# Single mutations of a minibinder against a DUF669 protein

A phenylalanine carried on a loop was the most distinctive residue of the site studied here, on a DUF669 domain-containing protein from Bacillaceae. The site also included a largely hydrophobic patch of strands, as well as loops bearing polar and charged side chains.

Target sequence, possibly one domain of the protein: MADIKTEVQSIRDFVAPELPGATFKLQNMPDTYKAAELVIELVGSKAGTETASSYRIDQTYQLVYFGTSKLDCLTKMQAIERLLNDKQMIPLGARYLRIGSFSLSQSFKTETTGVFAVIGMLEAEIRETRTYVAYEPINNLETDTTVFTEEDE

Starting minibinder, 94 residues: NNFLKKSGISKPLAFAVAFQTQNLIRRYRKRAKKTKDKKLKKEFKKIARAFQAYYDDPKLYKDLKKVVKKTKNKKVKKTVQKLISAMDDVMKNQ

Predicted structure:
């Protein structure tokens, strides 16, 4: 199972090459902003049924980049936008954050002198395995593994 | 989070306005806790409450502006008026 810490760390690691020299904060919006910093936060979550043995978690992450100008912020966040649209998936251990969309705010001047921002909203999904099969007999499980029967493993 | 749904402005703008409002609420609540000046503490609390009310119900933007206009401390008033002007510019241009 993925957790929030692992999710935001994976997003950081995935986008960091597009932001050389930047610092990152995960699930921790600072009181005073500094340029060349990206803050990543999970801000929304919704679960739904995918199959009898799995379900989908639809995650909304907020990425806020602080920069030295409106153009700096847009340039950096457009690079992230291109990366996310090109790759479509972010590795998450043995699973993936499957990217649905990434949308950007307008760039704006913050209350911190000389610091500007752009907000990106990342919609992604994770598929999880249900645990309801705990009641099945052990013998049945062994028989049903089955694989059986498949050459592809 | 009702602000994005109720604000009546575009989603990219709503994100920017909501972000600035939430951070200002947090900042002025923190300043109110730290200050020893009773009058200034009351002003900080009043500003934070007005922004919280606006965040909960965007129709209260005019009431927020009234609270800011009535702020007596010149330095605080000037700072918050600059934020209101920036918010007005964001909303007007989009």
């Amino acid at each position: 199972m993925a957790d929030i810490k692992t999710e935001v760390q994976s997003i950081r690691d995935f986008v960091a090459p597009e932001l050389p020299g930047a610092t990152f904060k995960l699930q921790n919006m600072p009181d005073t902003y500094k340029a060349a910093e990206l803050v990543i936060e999970l801000v929304g979550s919704k679960a739904g049924t995918e199959t009898a043995s799995s379900y989908r978690i639809d995650q909304t992450y907020q990425l806020v980049y602080f920069g030295t100008s409106k153009l700096d912020c847009l340039t950096k966040m457009q690079a992230i936008e291109r990366l996310l649209n090109d790759k479509q998936m972010i590795p998450l251990g043995a699973r993936y954050l499957r990217i649905g969309s990434f949308s950007l705010s307008q760039s704006f001047k913050t209350e911190t002198t000389g610091v500007f921002a752009v907000i990106g909203m990342l919609e992604a999904e994770i598929r999880e395995t249900r645990t309801y099969v705990a009641y099945e007999p052990i013998n049945n499980l062994e028989t049903d593994t089955t694989v059986f029967t498949e050459e592809d493993e | 989070n009702n602000f994005l749904k109720k604000s009546g402005i575009s989603k990219p703008l709503a994100f920017a306005v909501a972000f600035q409002t939430q951070n200002l609420i947090r900042r002025y609540r923190k300043r109110a806790k730290k200050t020893k000046d009773k009058k200034l503490k009351k002003e900080f609390k009043k500003i934070a409450r007005a922004f919280q009310a606006y965040y909960d119900d965007p129709k209260l933007y005019k009431d927020l502006k009234k609270v800011v206009k009535k702020t007596k401390n010149k330095k605080v008033k000037k700072t918050v008026q600059k934020l209101i002007s920036a918010m007005d510019d964001v909303m007007k241009n989009q």

Nothing was tested at the bench, and every structure and effect on binding was a model's prediction. Each candidate carried one mutation and was compared with the template, the best design up to that point.

## F19R

F19R was a probable impairment to predicted binding. It put a charged side chain in place of an aromatic ring on binder helix 2. Neither this candidate nor the starting design could be placed reliably on the target, so no contact explained the result.

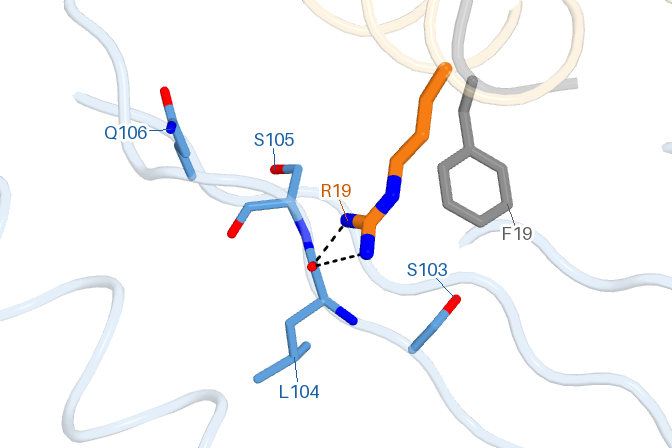
F19R, with the old binder laid onto the new pose, the old side chain in gray, the new one in orange, and target Ser103, Leu104, Ser105 and Gln106 in blue. Dashes in these pictures mark polar contacts in a single prediction; the text follows the consensus of the predictions, so the two can differ.

## P12T

In simulations of the complex, the P12T candidate was predicted to bind about as favorably as the template. Exchanging the rigid proline on helix 2 for a small polar residue left the binder's position uncertain, and Pro12 was retained.

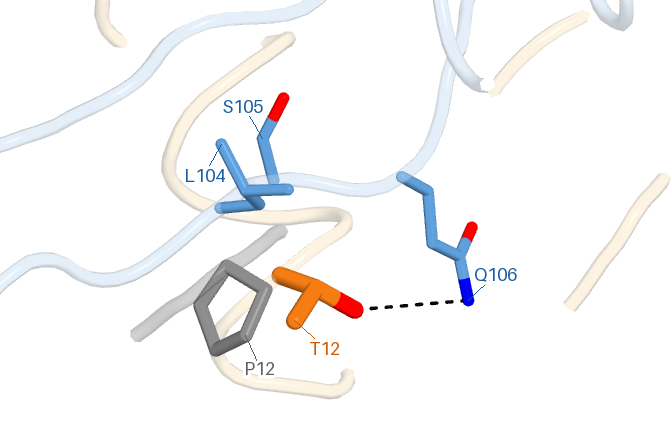
P12T with target Leu104, Ser105 and Gln106.

## R26S

When evaluated, R26S neither helped nor hurt predicted binding. It removed a long, positive side chain from helix 2, but the complex remained too poorly defined for contacts to be assigned. The template was unchanged.

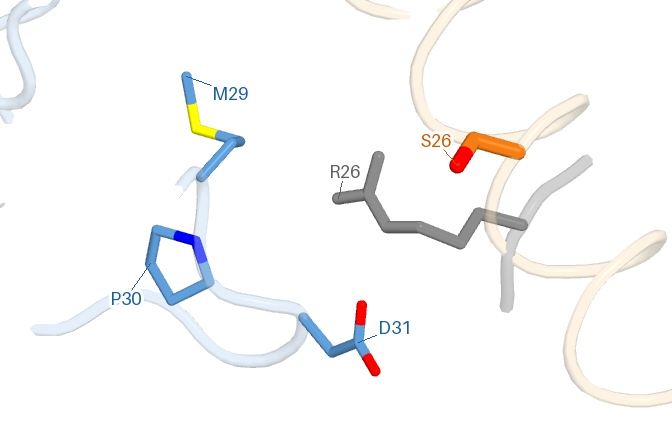
R26S with target Met29, Pro30 and Asp31.

## R26F

The predicted effect of R26F was weaker binding. A bulky ring thus fared worse than serine at the same position, although without a dependable structure the reason remained unknown. Arg26 stayed.

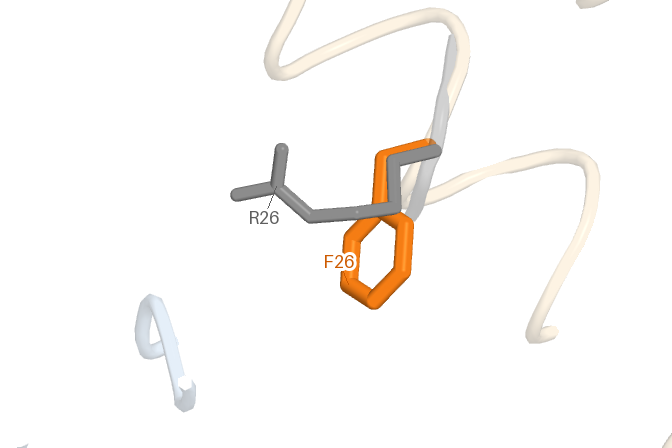
R26F, with the old binder laid onto the new pose and no target residue near enough to be drawn.

## L24F

L24F was a probable improvement, and a large one. The binder now took up a well-defined position, with its new Phe24, on helix 2, resting against Glu111 in a target loop. The broader ring may have fitted that loop better or steadied the helix, though this contact alone hardly explained so large a gain. The candidate became the template.

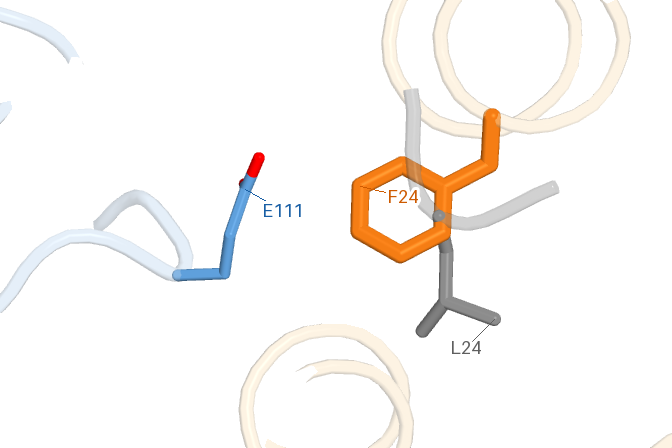
L24F with target Glu111.

## F19Y

In the simulated complex, the F19Y candidate was predicted to bind far less favorably than the template. Binder Phe19 had nestled among target Met29, Val64, Phe108 and Ile119. Tyrosine kept Val64 and Ile119 but met Gln62 and Phe66 in place of the others, while binder Asn23 and Arg26 picked up target Met29.

Elsewhere, binder Pro12 lost its backbone hydrogen bond to target Gln106, binder Phe15 left target Ser105, and binder Arg27 lost its salt bridge to target Asp31. The added hydroxyl was probably hard to accommodate in this hydrophobic patch and shifted the helix. Phe19 was kept.

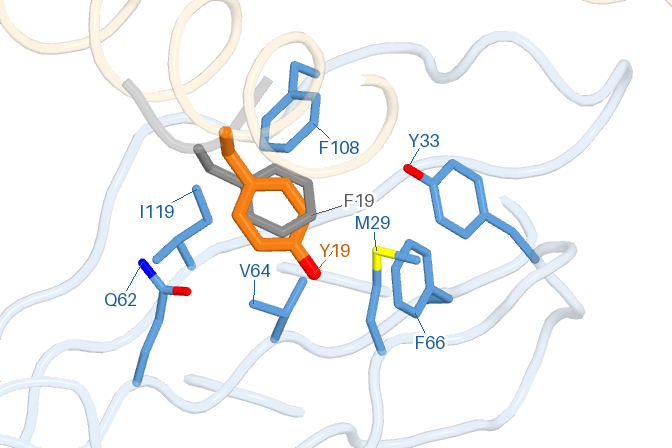
F19Y with target Met29, Tyr33, Gln62, Val64, Phe66, Phe108 and Ile119.

## P12I

On evaluation, P12I hurt predicted binding severely. Like proline, isoleucine lay against target Ser105 and Gln106, but the hydrogen bond between the binder's backbone and that of Gln106 disappeared, as did the contact of binder Phe15 with Ser105. Proline, which was retained, may have held the backbone in the shape this bond required. The earlier tolerance of threonine was weak evidence against that reading, since it arose in a binder with no settled position.

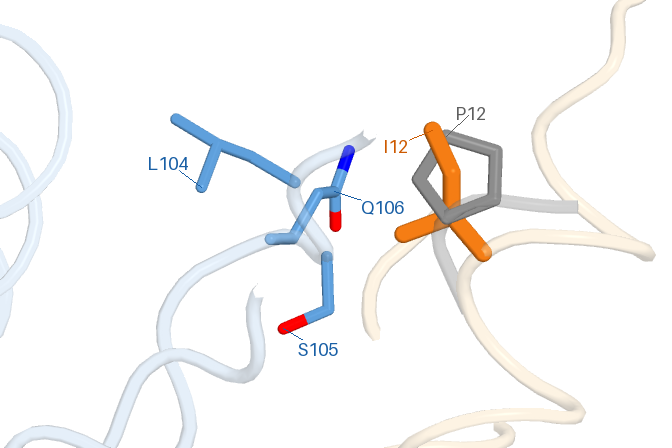
P12I with target Leu104, Ser105 and Gln106.

## R27K

The predicted effect of R27K was much weaker binding. On helix 2, Arg27 had formed salt bridges with target Asp31 and Glu111, lain against Asp31, and hydrogen-bonded to its backbone and to target Tyr33. Lysine preserved much of this but lost the Asp31 salt bridge and the bond to Tyr33, and binder Arg31 also lost its bridge to Asp31.

New links from binder Gln20 to the backbone of target Lys109, and from binder Arg26 to Asp31, did not compensate. Charge alone seemed insufficient, perhaps because arginine's flat guanidinium group can engage more widely spread partners than lysine's amine. The template stood.

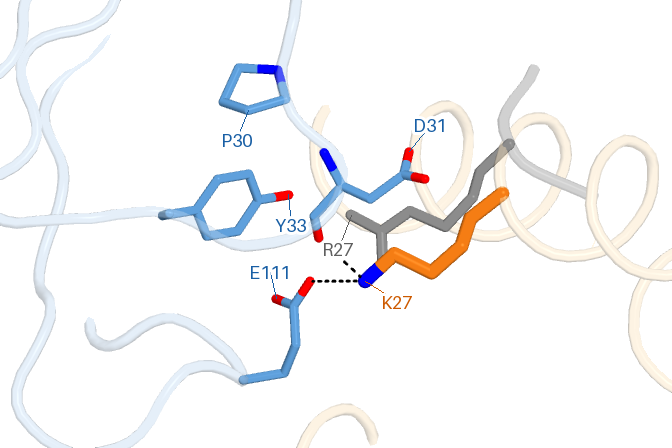
R27K with target Pro30, Asp31, Tyr33 and Glu111.

## R27Y

R27Y was a probable impairment, and a severe one. Tyrosine made no lasting contact with the target, presumably because a neutral ring could not replace arginine between acidic residues. Binder Phe24 also left target Glu111, and binder Lys30 replaced Arg31 in a salt bridge with target Asp31. The candidate was set aside.

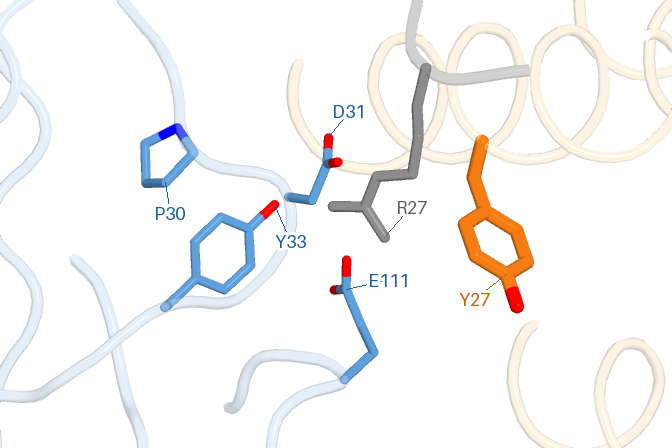
R27Y with target Pro30, Asp31, Tyr33 and Glu111.

## R27H

In simulations, the R27H candidate was predicted to bind far less favorably than the template. Histidine, shorter and mostly uncharged, sustained none of arginine's contacts, and binder Arg31 again lost target Asp31. Binder Gln20 gained a hydrogen bond to the backbone of target Lys109, while binder Lys30 and Asp89 formed salt bridges with target Asp31 and Lys70, respectively. These scattered gains apparently could not replace the network around Arg27, which was kept.

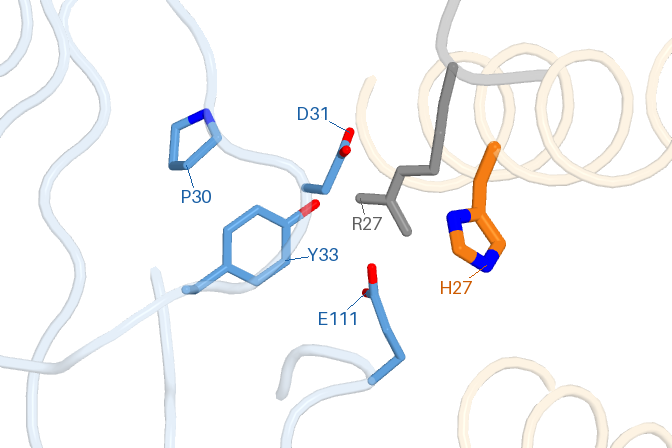
R27H with target Pro30, Asp31, Tyr33 and Glu111.

## F19H

When evaluated, F19H greatly hurt predicted binding. Where Phe19 had sat among target Met29, Val64, Phe108 and Ile119, histidine left the whole binder without a reliable placement. As with tyrosine, the result suggested that an aromatic ring here also had to be nonpolar. The mutation was not carried forward.

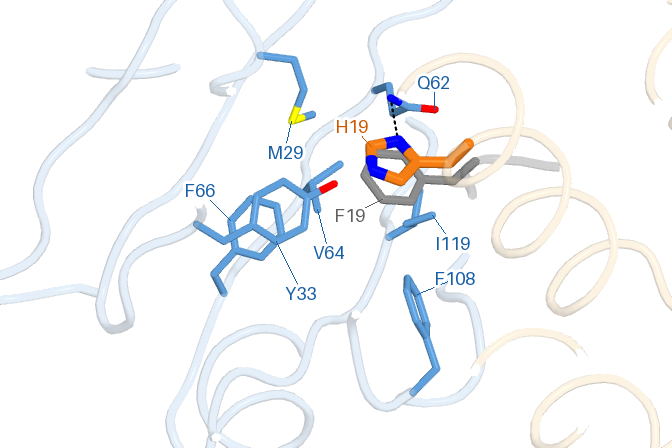
F19H with target Met29, Tyr33, Gln62, Val64, Phe66, Phe108 and Ile119.

## D89S

The expected effect of D89S was weaker binding. Asp89, on binder helix 5, had only grazed target Lys109, and serine found no stable partner. The backbone bond between binder Pro12 and target Gln106 was also lost. A negative charge near target lysines may have helped even without close contact, and Asp89 remained.

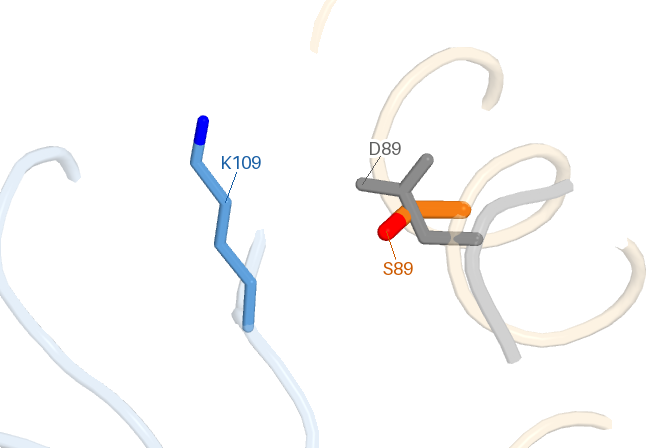
D89S with target Lys109.

## F15L

F15L was a probable improvement. On helix 2, Phe15 had lain against target Ser103, Ser105 and Met121, and leucine kept only Ser105 and Met121. The contacts therefore did not explain the gain, although a smaller hydrophobic side chain may have sat more comfortably there. This candidate, L24F/F15L, became the template.

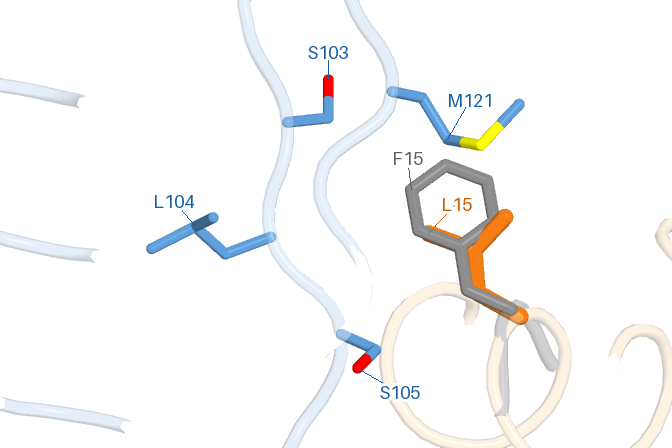
F15L with target Ser103, Leu104, Ser105 and Met121.

## L15Q

In the simulated complex, the L15Q candidate was predicted to bind less favorably than the template. Leucine's close contact with target Ser105 and Met121 gave way to faint contact with these and with Ser103, Leu104 and Ile119. Binder Arg26 also lost a salt bridge to target Glu41. A polar amide probably suited the methionine poorly, and Leu15 was retained.

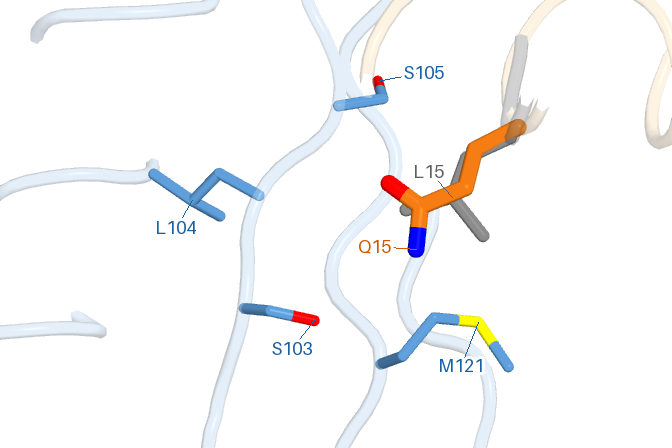
L15Q with target Ser103, Leu104, Ser105 and Met121.

## A16G

On evaluation, A16G hurt predicted binding. Ala16, on helix 2, had pressed against target Phe108, whereas glycine merely brushed Ser105, Phe108 and Ile119. Binder Gln20 gained a bond to the backbone of target Lys109, but binder Arg26 lost its bridge to target Glu41. Removing the methyl group probably cost both packing and helix stability, and Ala16 stayed.

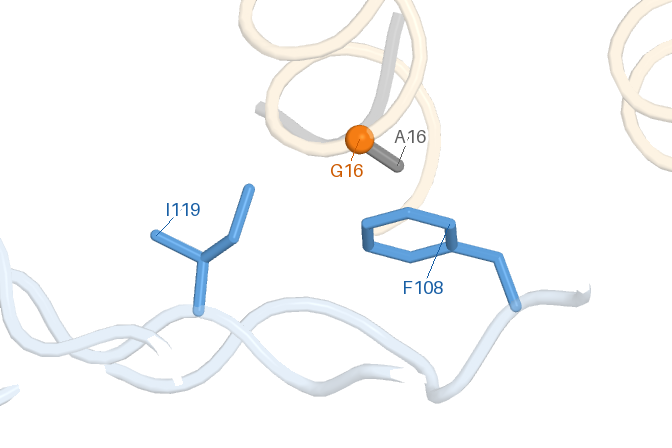
A16G with target Phe108 and Ile119.

## L13A

The predicted effect of L13A was stronger binding. Leu13, on helix 2, had leaned on target Gln106, which alanine scarcely reached. However, binder Val90 on helix 5 gained a backbone hydrogen bond to Gln106, and binder Leu15 now met target Ser103. Trimming the side chain may have let neighboring parts of the binder settle closer. The candidate became the template.

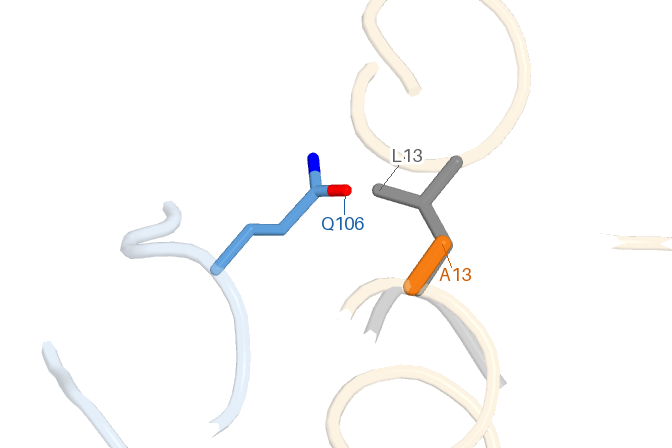
L13A with target Gln106.

## K82R

K82R probably made no difference to predicted binding. From helix 5, arginine lay against target Glu111 and hydrogen-bonded to target Thr113, just as lysine had. Either long, positive side chain seemed to serve, and the template kept Lys82.

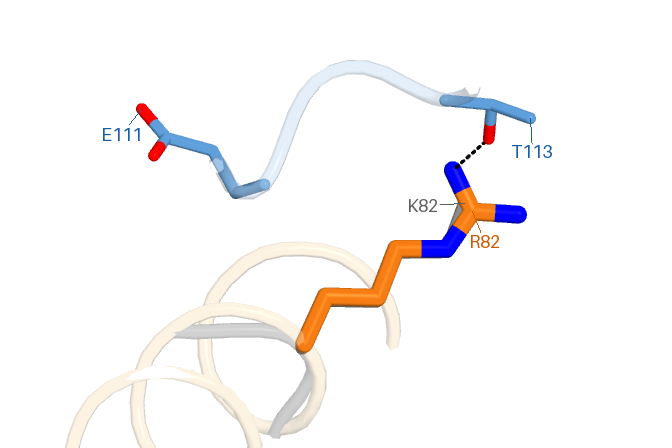
K82R with target Glu111 and Thr113.

## R27H on the L24F/F15L/L13A template

In simulations, this R27H candidate was predicted to bind far less favorably than the template. Histidine again held none of arginine's contacts with target Asp31, Tyr33 and Glu111. Binder Lys30 gained a salt bridge to Asp31, but binder Arg31 lost its own, and binder Arg26 lost its bridge to target Glu41. The changes at binder positions 13 and 15 had apparently not eased the dependence on Arg27.

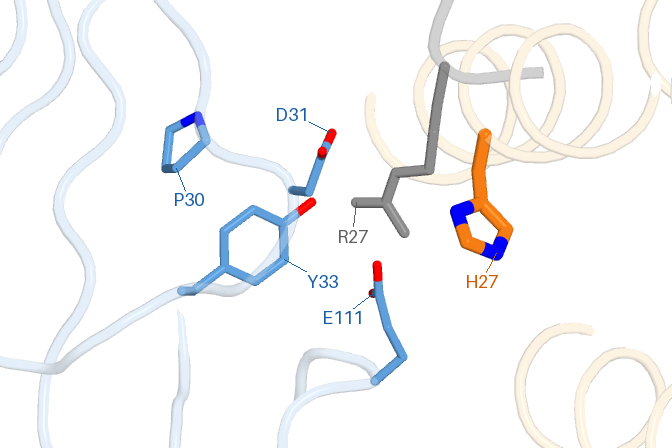
R27H with target Pro30, Asp31, Tyr33 and Glu111.

## L13A/F15L/L24F and the preferences of the target

The best design overall was L13A/F15L/L24F. It was predicted to bind far more favorably than the starting design, through a confidently modelled interface.

Its sequence: NNFLKKSGISKPAALAVAFQTQNFIRRYRKRAKKTKDKKLKKEFKKIARAFQAYYDDPKLYKDLKKVVKKTKNKKVKKTVQKLISAMDDVMKNQ

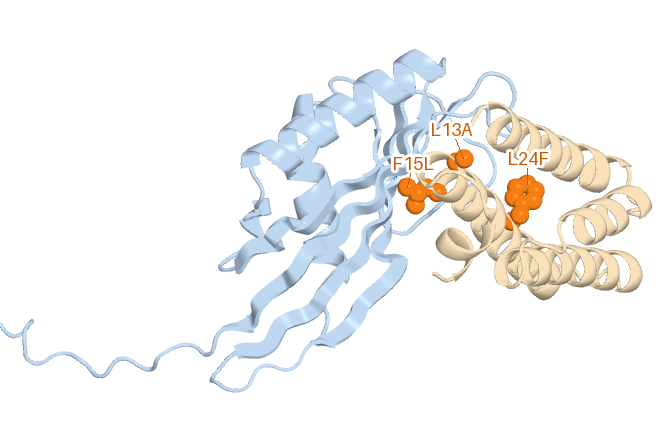
The whole final complex, with the target in pale blue, the binder in pale orange and the side chains of L13A/F15L/L24F as orange spheres.

The predictions favored an interface carried mainly by binder helix 2. Phe19 supplied a nonpolar ring for target Met29, Gln62, Val64, Phe108 and Ile119, while Arg27 linked target Asp31, Tyr33 and Glu111. Every replacement tried at either position fared worse. Phenylalanine at binder position 24, against target Glu111, gave the largest predicted gain.

Earlier in that helix, the predictions favored compact side chains: proline at 12 for the backbone bond to target Gln106, alanine at 13, leucine at 15 against target Met121, and alanine at 16 against target Phe108. Helix 5 added support, with lysine or arginine at 82 and aspartate at 89, which paired with target Lys70 in the final model. Binder Arg26 paired with target Glu41, but was varied only before the complex was well defined. Binder Gln20, Asn23, Arg31 and Val90 also met the target, and their preferences went untested.

The predictions argued against polar groups at binder positions 15 and 19, isoleucine at 12, leucine's bulk at 13, glycine at 16, serine at 89, and the loss of arginine at 27, even to a lysine of the same charge.